Q: The target is an RloB-like protein from Bacteroidota: MRTKRNTPKRKPRYAFIVEGECEFWYIQMLKRNERSLRVDLKPEIPQKKKLKDQFKKVIESSKEYDKVFWLLDFDVLIKESREVKKGAKTPIQSLKEYIQKISSKYDNVEVIINNPCIEFWILLHFERTGKFFNNCENAIKQLKKHLPDYEKTQKYYTKQNNDIYKKLKPHLDVAIGNSNRVNDFDFNNPENGTCQMHSIFETKSIKDGLEK
The starting minibinder is: VTAEQAENSILNVYLNLLRRDRRFFPPRVVRPFFLAALAGRPPPRPSPGAAAQARYNRLRRLVRRALRRLRRR

The two are predicted to dock like this:
């Protein structure tokens, strides 16, 4: 009588709750190119994109996934905070409340801020800078000095054999270092370039699976 | 110094430091400390032992330094 083999343990699953398609495609291409990862990476754009609805999705995901990364473009938070009626709670004020709740109840959730946007992370692959860009378009102008053909399109990001992650991979160690240098976000003084994307790549299960 | 500015300074320490060094600052140890600080309450006493006391002392220094820098501006 043959002994029955035990079923292998399930791969850990990490959710990436992201605001936009560029972040979504970037994480997809990370997963496509890093074939030796022993963790399953699942990017998701919430159906409703208001900060409250993103937070709701983050909390739901924290119960289903082993880890949740919440990726935020700070230029969007600034813009939306300027658009609320004077005296009303801003998205930035709401984010501070969500960070407090995460710190008290959801220790598998990590907030990742990019100021202004993910293109600042891309720029850090080519430049060491802490420059404040007041919107994503200005960060993109600087990025195009290094990537003249850069576009915020699925075609550019997911091009077969030359996707955004593959293009950037040779510079990844530089970007991790540059991002770490501008890690610190200051709610009292938000007009500084900030990037916290290096924290994803310094997460042990991801770091251990990265190809050299 | 406003209550909001002090709250921001405490949140800055949490966001920028504690998630980076979870081995020394595990969330289970640090979370009650920062919730007490945000509420304006005394932090919980550390567990016995040199390592627990060192974490407690470092957390106290980080928060006090952040608030001191805010007051000097």
């Amino acid at each position: 009588m043959r002994t029955k083999r035990n079923t292998p343990k399930r791969k850990p699953r990490y959710a990436f709750i992201v605001e936009g398609e560029c972040e979504f495609w970037y994480i997809q291409m990370l997963k496509r190119n890093e074939r030796s990862l022993r963790v399953d990476l699942k990017p998701e754009i919430p159906q409703k994109k208001k900060l409250k609805d993103q937070f709701k999705k983050v909390i739901e995901s924290s119960k289903e996934y082993d880890k949740v990364f919440w990726l935020l473009d700070f230029d969007v938070l600034i813009k939306e905070s300027r658009e609320v009626k004077k005296g009303a709670k801003t998205p930035i004020q709401s984010l501070k409340e969500y960070i407090q709740k995460i710190s008290s109840k959801y220790d598998n959730v990590e907030v990742i801020i990019n100021n202004p946007c993910i293109e600042f992370w891309i720029l850090l692959h080519f430049e060491r800078t802490g420059k404040f860009f007041n919107n994503c378009e200005n960060a993109i102008k600087q990025l195009k000095k290094h990537l003249p053909d850069y576009e915020k399109t699925q075609k550019y990001y997911t091009k077969q054999n030359n996707d955004i992650y593959k293009k950037l991979k040779p510079h990844l160690d530089v970007a991790i270092g540059n991002s770490n240098r501008v890690n610190d976000f200051d709610f009292n003084n938000p007009e500084n370039g900030t990037c916290q994307m290096h924290s994803i790549f310094e997460t042990k299960s991801i770091k251990d699976g990265l190809e050299k | 110094v406003t209550a909001e500015q002090a709250e921001n300074s405490i949140l800055n320490v949490y966001l920028n430091l504690l998630r980076r060094d979870r081995r020394f600052f595990p969330p289970r140890v640090v979370r009650p400390f920062f919730l007490a600080a945000l509420a304006g309450r005394p932090p919980p006493r550390p567990s016995p032992g040199a390592a627990a006391q060192a974490r407690y002392n470092r957390l106290r220094r980080l928060v006090r330094r952040a608030l001191r820098r805010l007051r000097r501006r």

A: Nothing here is measured; all structures and effects on binding are a model's predictions.

Q: Binder E4 forms a salt bridge with target K96, Q5's backbone hydrogen-bonds to target N188, and R31 touches target S103, S104 and D107. Is E4H+Q5L+R31W predicted to outperform the start?

A: No, it falls far short, and no reliable binding pose emerges. Losing the salt bridges to target K96 and D107 may matter, but no edit can be singled out.

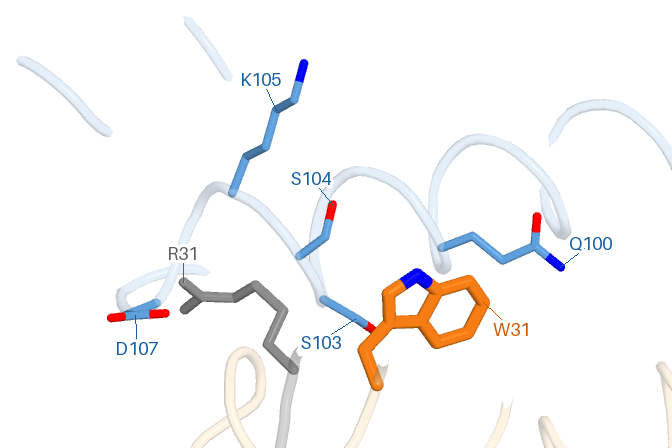
R31W, old side chain gray and new orange, near target S103, S104 and D107 in blue. The close-ups each come from a single predicted structure, whose polar contacts are dashed; the description keeps to bonds found in a majority of the models.

Q: Binder L11 rests against target K96 and F187, and N12 hydrogen-bonds to target D186 and the F187 backbone. With R31 also changed, is L11I+N12L+R31L a stronger binder in the model?

A: No, far weaker, with no dependable placement. The leucine side chains cannot supply the old polar bonds, which may contribute.

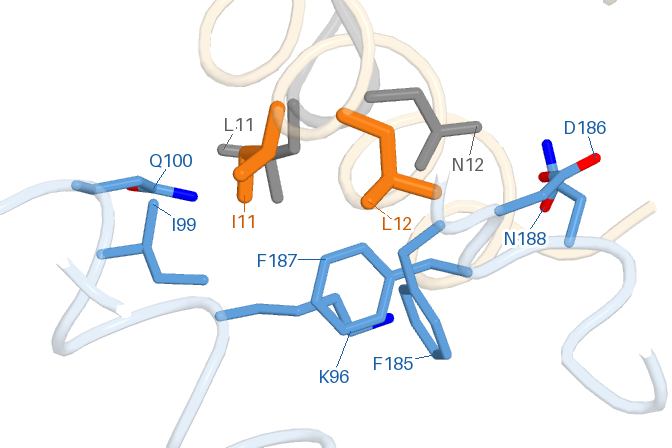
N12L+L11I overlaid on the earlier pose, near target K96, D186 and F187.

Q: Binder R20 pairs with target D184. Does R20T strengthen predicted binding?

A: No, it gets much weaker, and the pose becomes uncertain. Threonine is short and neutral, so this design probably relies on that salt bridge.

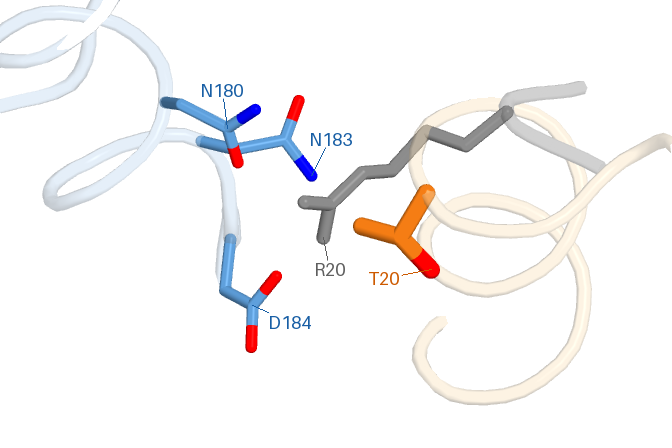
R20T near target N180, N183 and D184.

Q: Binder N8 hydrogen-bonds to target K96 and N188 and lies against F187. Is N8T expected to make the binder stickier?

A: No, far less sticky, and it finds no convincing position. Threonine presumably cannot bridge both partners as the amide does.

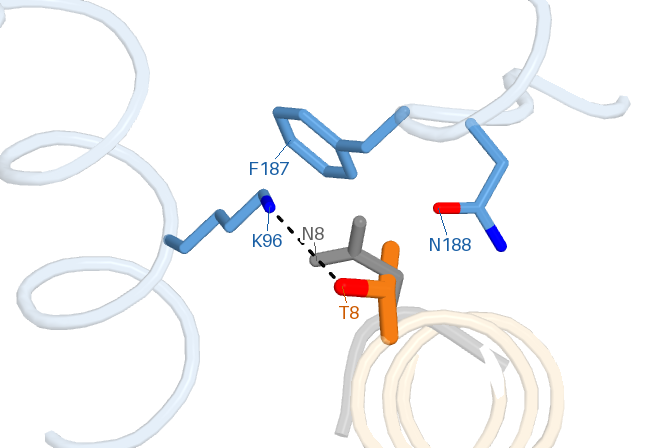
N8T near target K96, F187 and N188.

Q: Binder N8 and L11 both touch target K96 and F187, while binder P27 has no lasting contact. Does N8D+L11M+P27L show enhanced predicted affinity?

A: No, it is greatly diminished, leaving no trustworthy contacts to read. Aspartate lacks the amide's hydrogen-bond donor, one possible cause among these edits.

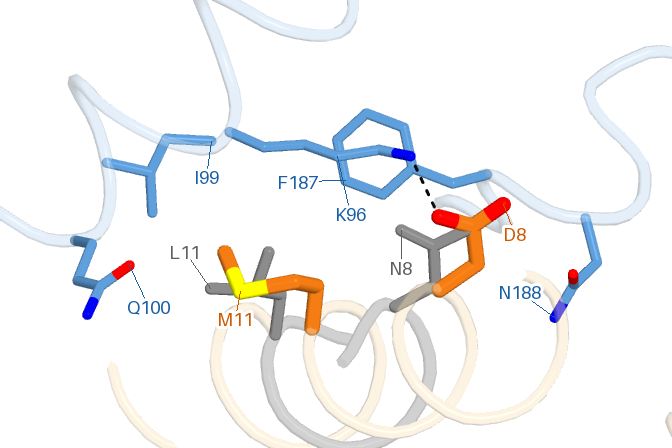
N8D+L11M near target K96, F187 and N188.

Q: Binder N12 bonds to target D186 and F187, N16 touches target D184 and bonds to the F185 backbone, and P27 has no regular partner. Is N12S+N16K+P27L predicted to outperform the start?

A: Yes, and this mutant becomes the running best. In a shifted pose, S12 bonds to the target backbone at F185 and F187, K16 forms a salt bridge with target D184, and L27 lies against target Q100 and S103. Binder E4 loses its salt bridge. The added contacts plausibly outweigh the losses, though the credit belongs to the set.

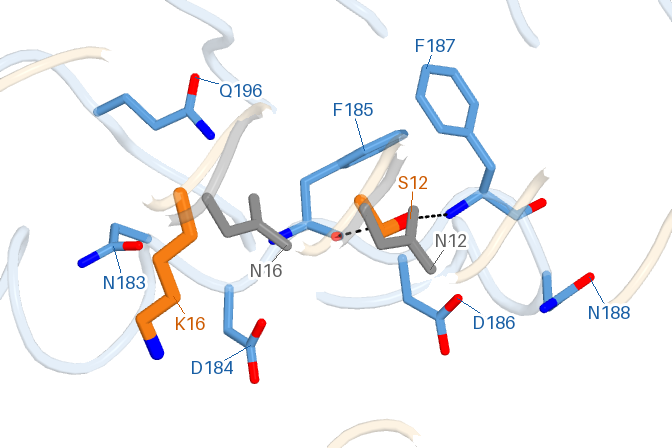
N12S+N16K near target D184, F185 and F187.

Q: Binder R19 now leans on target S199. Is R19W modelled as a stronger binder than the running best?

A: No, weaker. Tryptophan meets target I102, S103 and E110, but binder L15 loses touch with target F187. The bulky ring may disturb neighbouring packing, and it removes a positive charge near target E110.

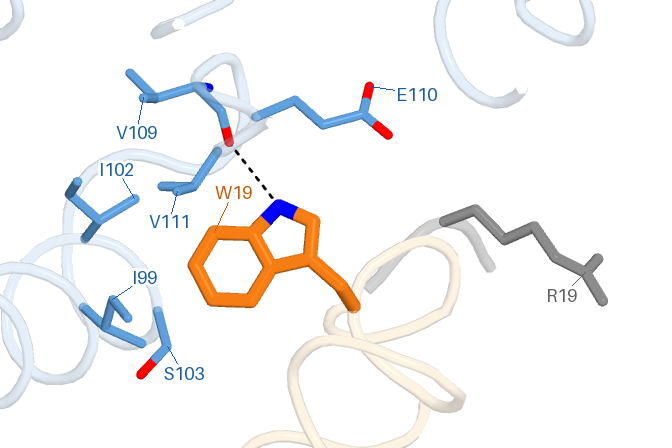
R19W, with the old binder overlaid on the new pose, near target I102, S103 and E110.

Q: Binder L15 sits against target I99, V111 and F187. Does L15I strengthen predicted binding?

A: Yes, and the edit is kept. I15 contacts target I99 and F185, and its backbone hydrogen-bonds to target Q196. Branching closer to the backbone may fit this hydrophobic patch better.

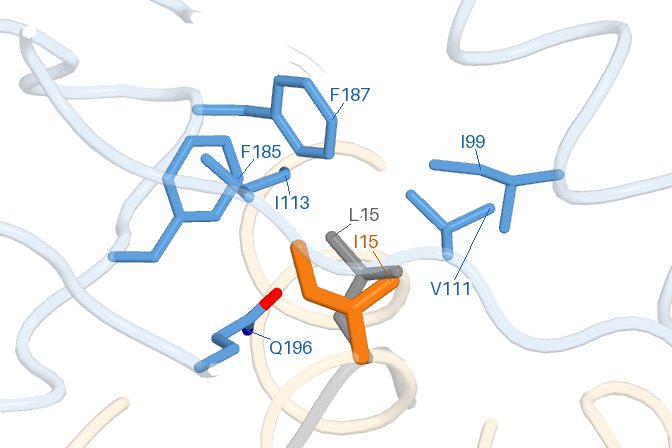
L15I near target I99, F185, F187 and Q196.

Q: Binder S9 hydrogen-bonds to target N188, which L70 only grazes, and I15 occupies that patch. Is S9F+I15V+L70S expected to be stickier?

A: No, much less sticky, with no settled pose. Phenylalanine removes a hydroxyl and valine offers less packing surface; either could hurt.

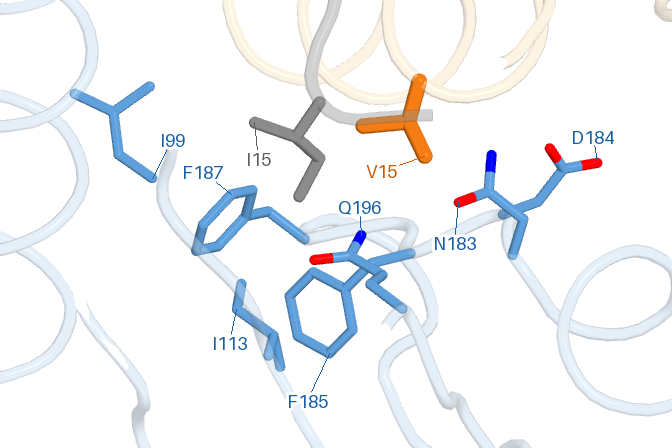
I15V near target I99, F185 and F187.

Q: Binder Q5, N8 and, faintly, L70 all touch target N188. Does Q5R+N8S+L70M enhance computed affinity?

A: No, it drops sharply, and the complex is poorly defined. This fits the earlier cost of replacing binder N8, although the other edits may contribute.

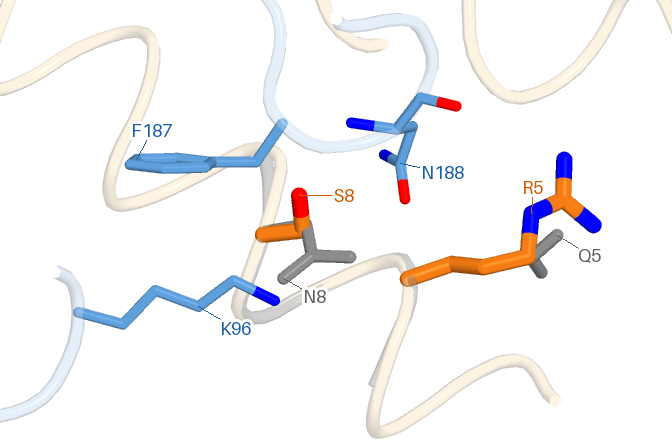
N8S+Q5R overlaid on the earlier pose, near target K96, F187 and N188.

Q: Binder Q5 touches target N188, I15 meets target I99 and F185, and R19 pairs with target E110 close to the positive K67. Is Q5R+I15R+R19D predicted to outperform the running best?

A: No, it underperforms badly and cannot be placed reliably. A charge in the hydrophobic patch and an acid near target E110 are both plausible liabilities.

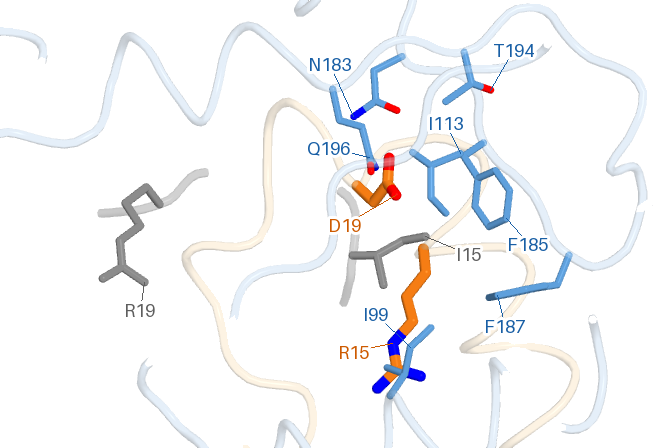
I15R+R19D overlaid on the earlier pose, near target I99, F185 and Q196.

Q: Binder L11 contacts target K96 and F187, R19 pairs with target E110, and L27 covers target I99, Q100 and S103. Is L11A+R19K+L27F a stronger binder in the model?

A: No, far weaker. The pose moves: A11 keeps the same partners, K19 bonds to target Q196 and the V111 backbone, and F27 only brushes target Q100 and S103. Thinner packing at binder positions 11 and 27 may outweigh the new bonds.

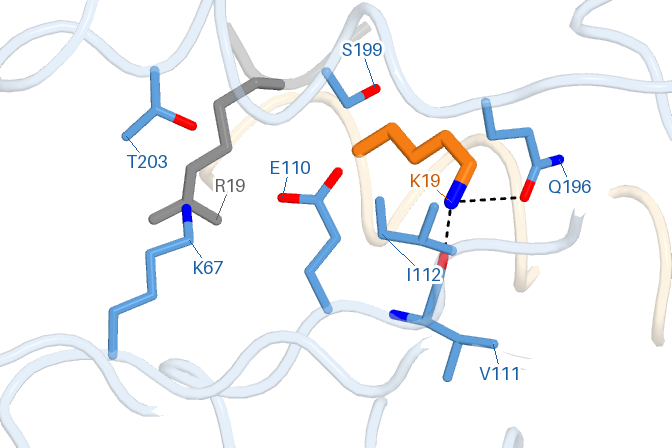
R19K near target E110, V111 and Q196.

Q: Binder Q5 lies against target N188 and bonds to it through its own backbone. Does Q5Y alone strengthen predicted binding?

A: No, it weakens greatly, with no credible pose. A backbone bond needs no particular side chain, so the ring may simply fit poorly; the contacts do not settle it.

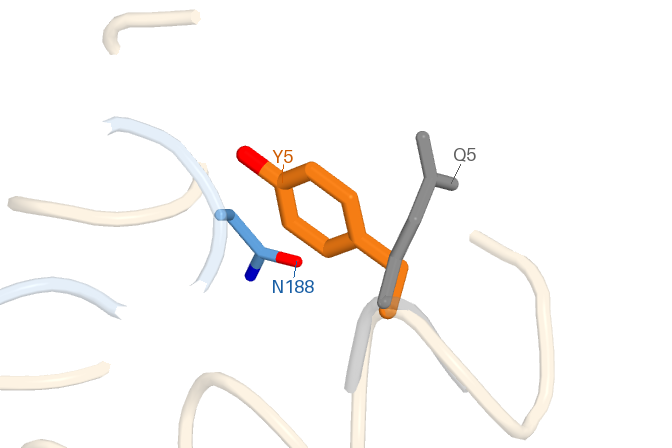
Q5Y beside target N188.

Q: Binder N8 still bridges target K96 and N188. Is N8Q, which keeps the amide, expected to be stickier?

A: No, far less sticky, and its placement is doubtful. Together with N8T, this suggests that the site needs both the amide and asparagine's exact reach.

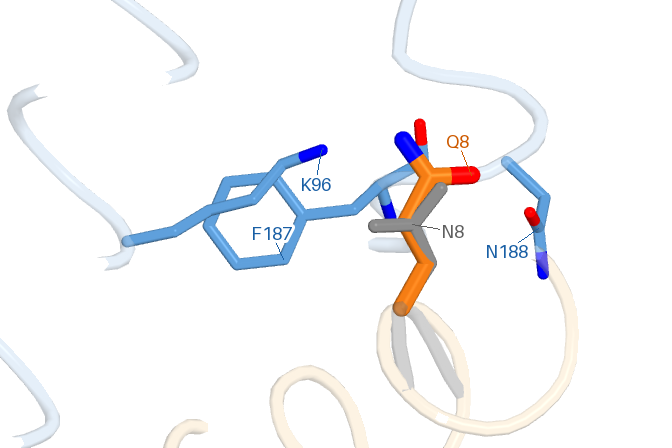
N8Q overlaid on the earlier pose, near target K96, F187 and N188.

Q: Binder K16 now touches target N183 and bonds to the F185 backbone. Does K16N, restoring the starting residue, enhance predicted affinity?

A: Yes, greatly, giving a new running best. N16 keeps the F185 bond, touches target D184, and bonds to target Q196 and, through its backbone, N183. Binder R19 gains a bond to target T203, and binder R65 a salt bridge to target D184. The compact amide seems to suit this polar site better than lysine, so the earlier combined gain probably came from N12S, P27L or both.

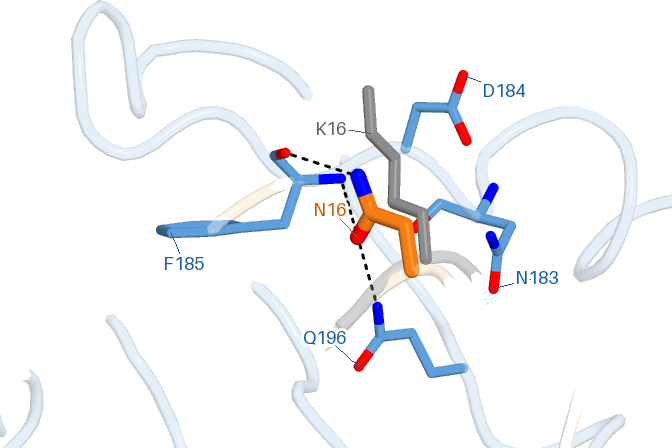
K16N near target N183, D184, F185 and Q196.

Q: Binder I15 now nestles against target I99, F185 and F187. Is I15Y predicted to outperform the running best?

A: No, it does far worse. Tyrosine reaches target V111 and I113 and bonds to Q196, but binder N16 and R19 lose their bonds to target Q196 and T203. The ring apparently gains contacts at its neighbours' expense.

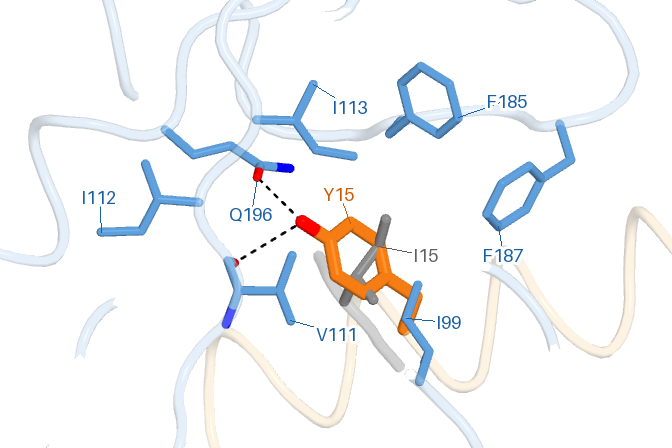
I15Y near target I99, V111, I113 and Q196.

Q: Binder R69 forms a salt bridge with target D184. Is R69Y modelled as a stronger binder?

A: No, about equivalent, so R69 stays. Tyrosine instead lies against target N188 and N189 and bonds to the N188 backbone, perhaps an even trade.

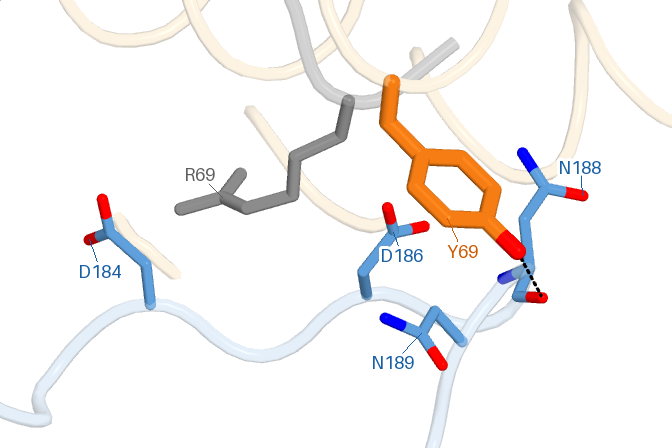
R69Y near target D184, N188 and N189.

Q: Binder Q5 and R73 both touch and bond to target N188, while L62 skims target D184. Does Q5S+L62R+R73Y strengthen predicted binding?

A: No, it becomes much weaker, without a clear pose. Disturbing two partners of target N188 may be responsible, but the edits cannot be separated.

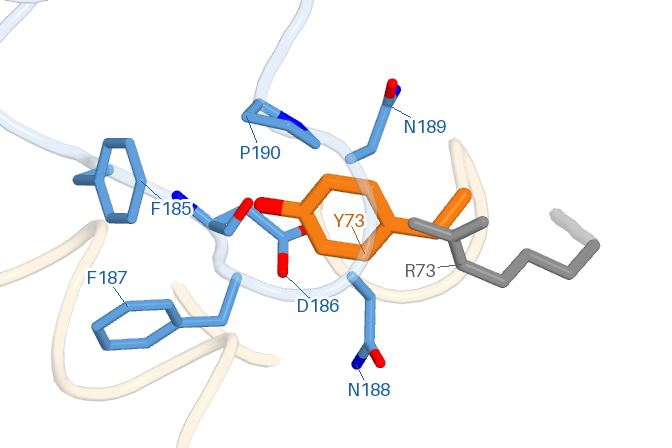
R73Y overlaid on the earlier pose, near target D186, N188 and N189.

Q: Which design is best overall?

A: The one carrying N12S+L15I+P27L, predicted to bind far better than the start, with a confidently modelled interface: VTAEQAENSILSVYINLLRRDRRFFPLRVVRPFFLAALAGRPPPRPSPGAAAQARYNRLRRLVRRALRRLRRR

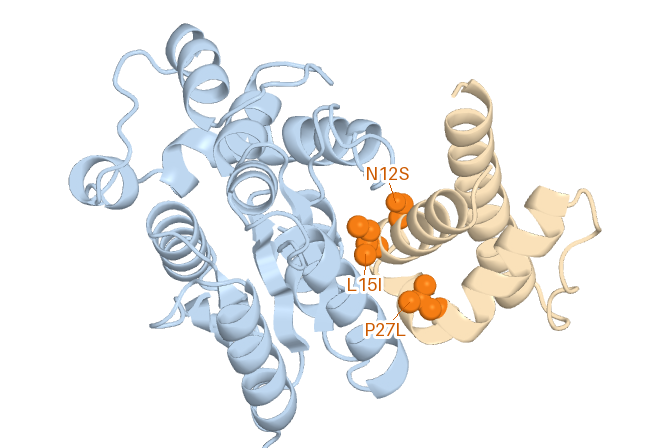
The final complex, target pale blue and binder pale orange, with side chains that differ from the start as orange spheres.

Q: What does this target want from a binder?

A: The predictions favor a first helix that packs against target I99, F185 and F187 while hydrogen-bonding along the target loop from N183 to N188. Single edits support asparagine at binder positions 8 and 16, isoleucine over leucine or tyrosine at 15, glutamine over tyrosine at 5, and keeping arginine at 19 and 20, although R20 is tested only in the starting design.

Support for aliphatic L11 and L27 and small, polar S12 on the binder comes only from combined edits. Binder R65 and R69 complement target D184, though position 69 also tolerates tyrosine. The predictions disfavor large rings at binder positions 5, 15 and 19, and even conservative replacements of N8.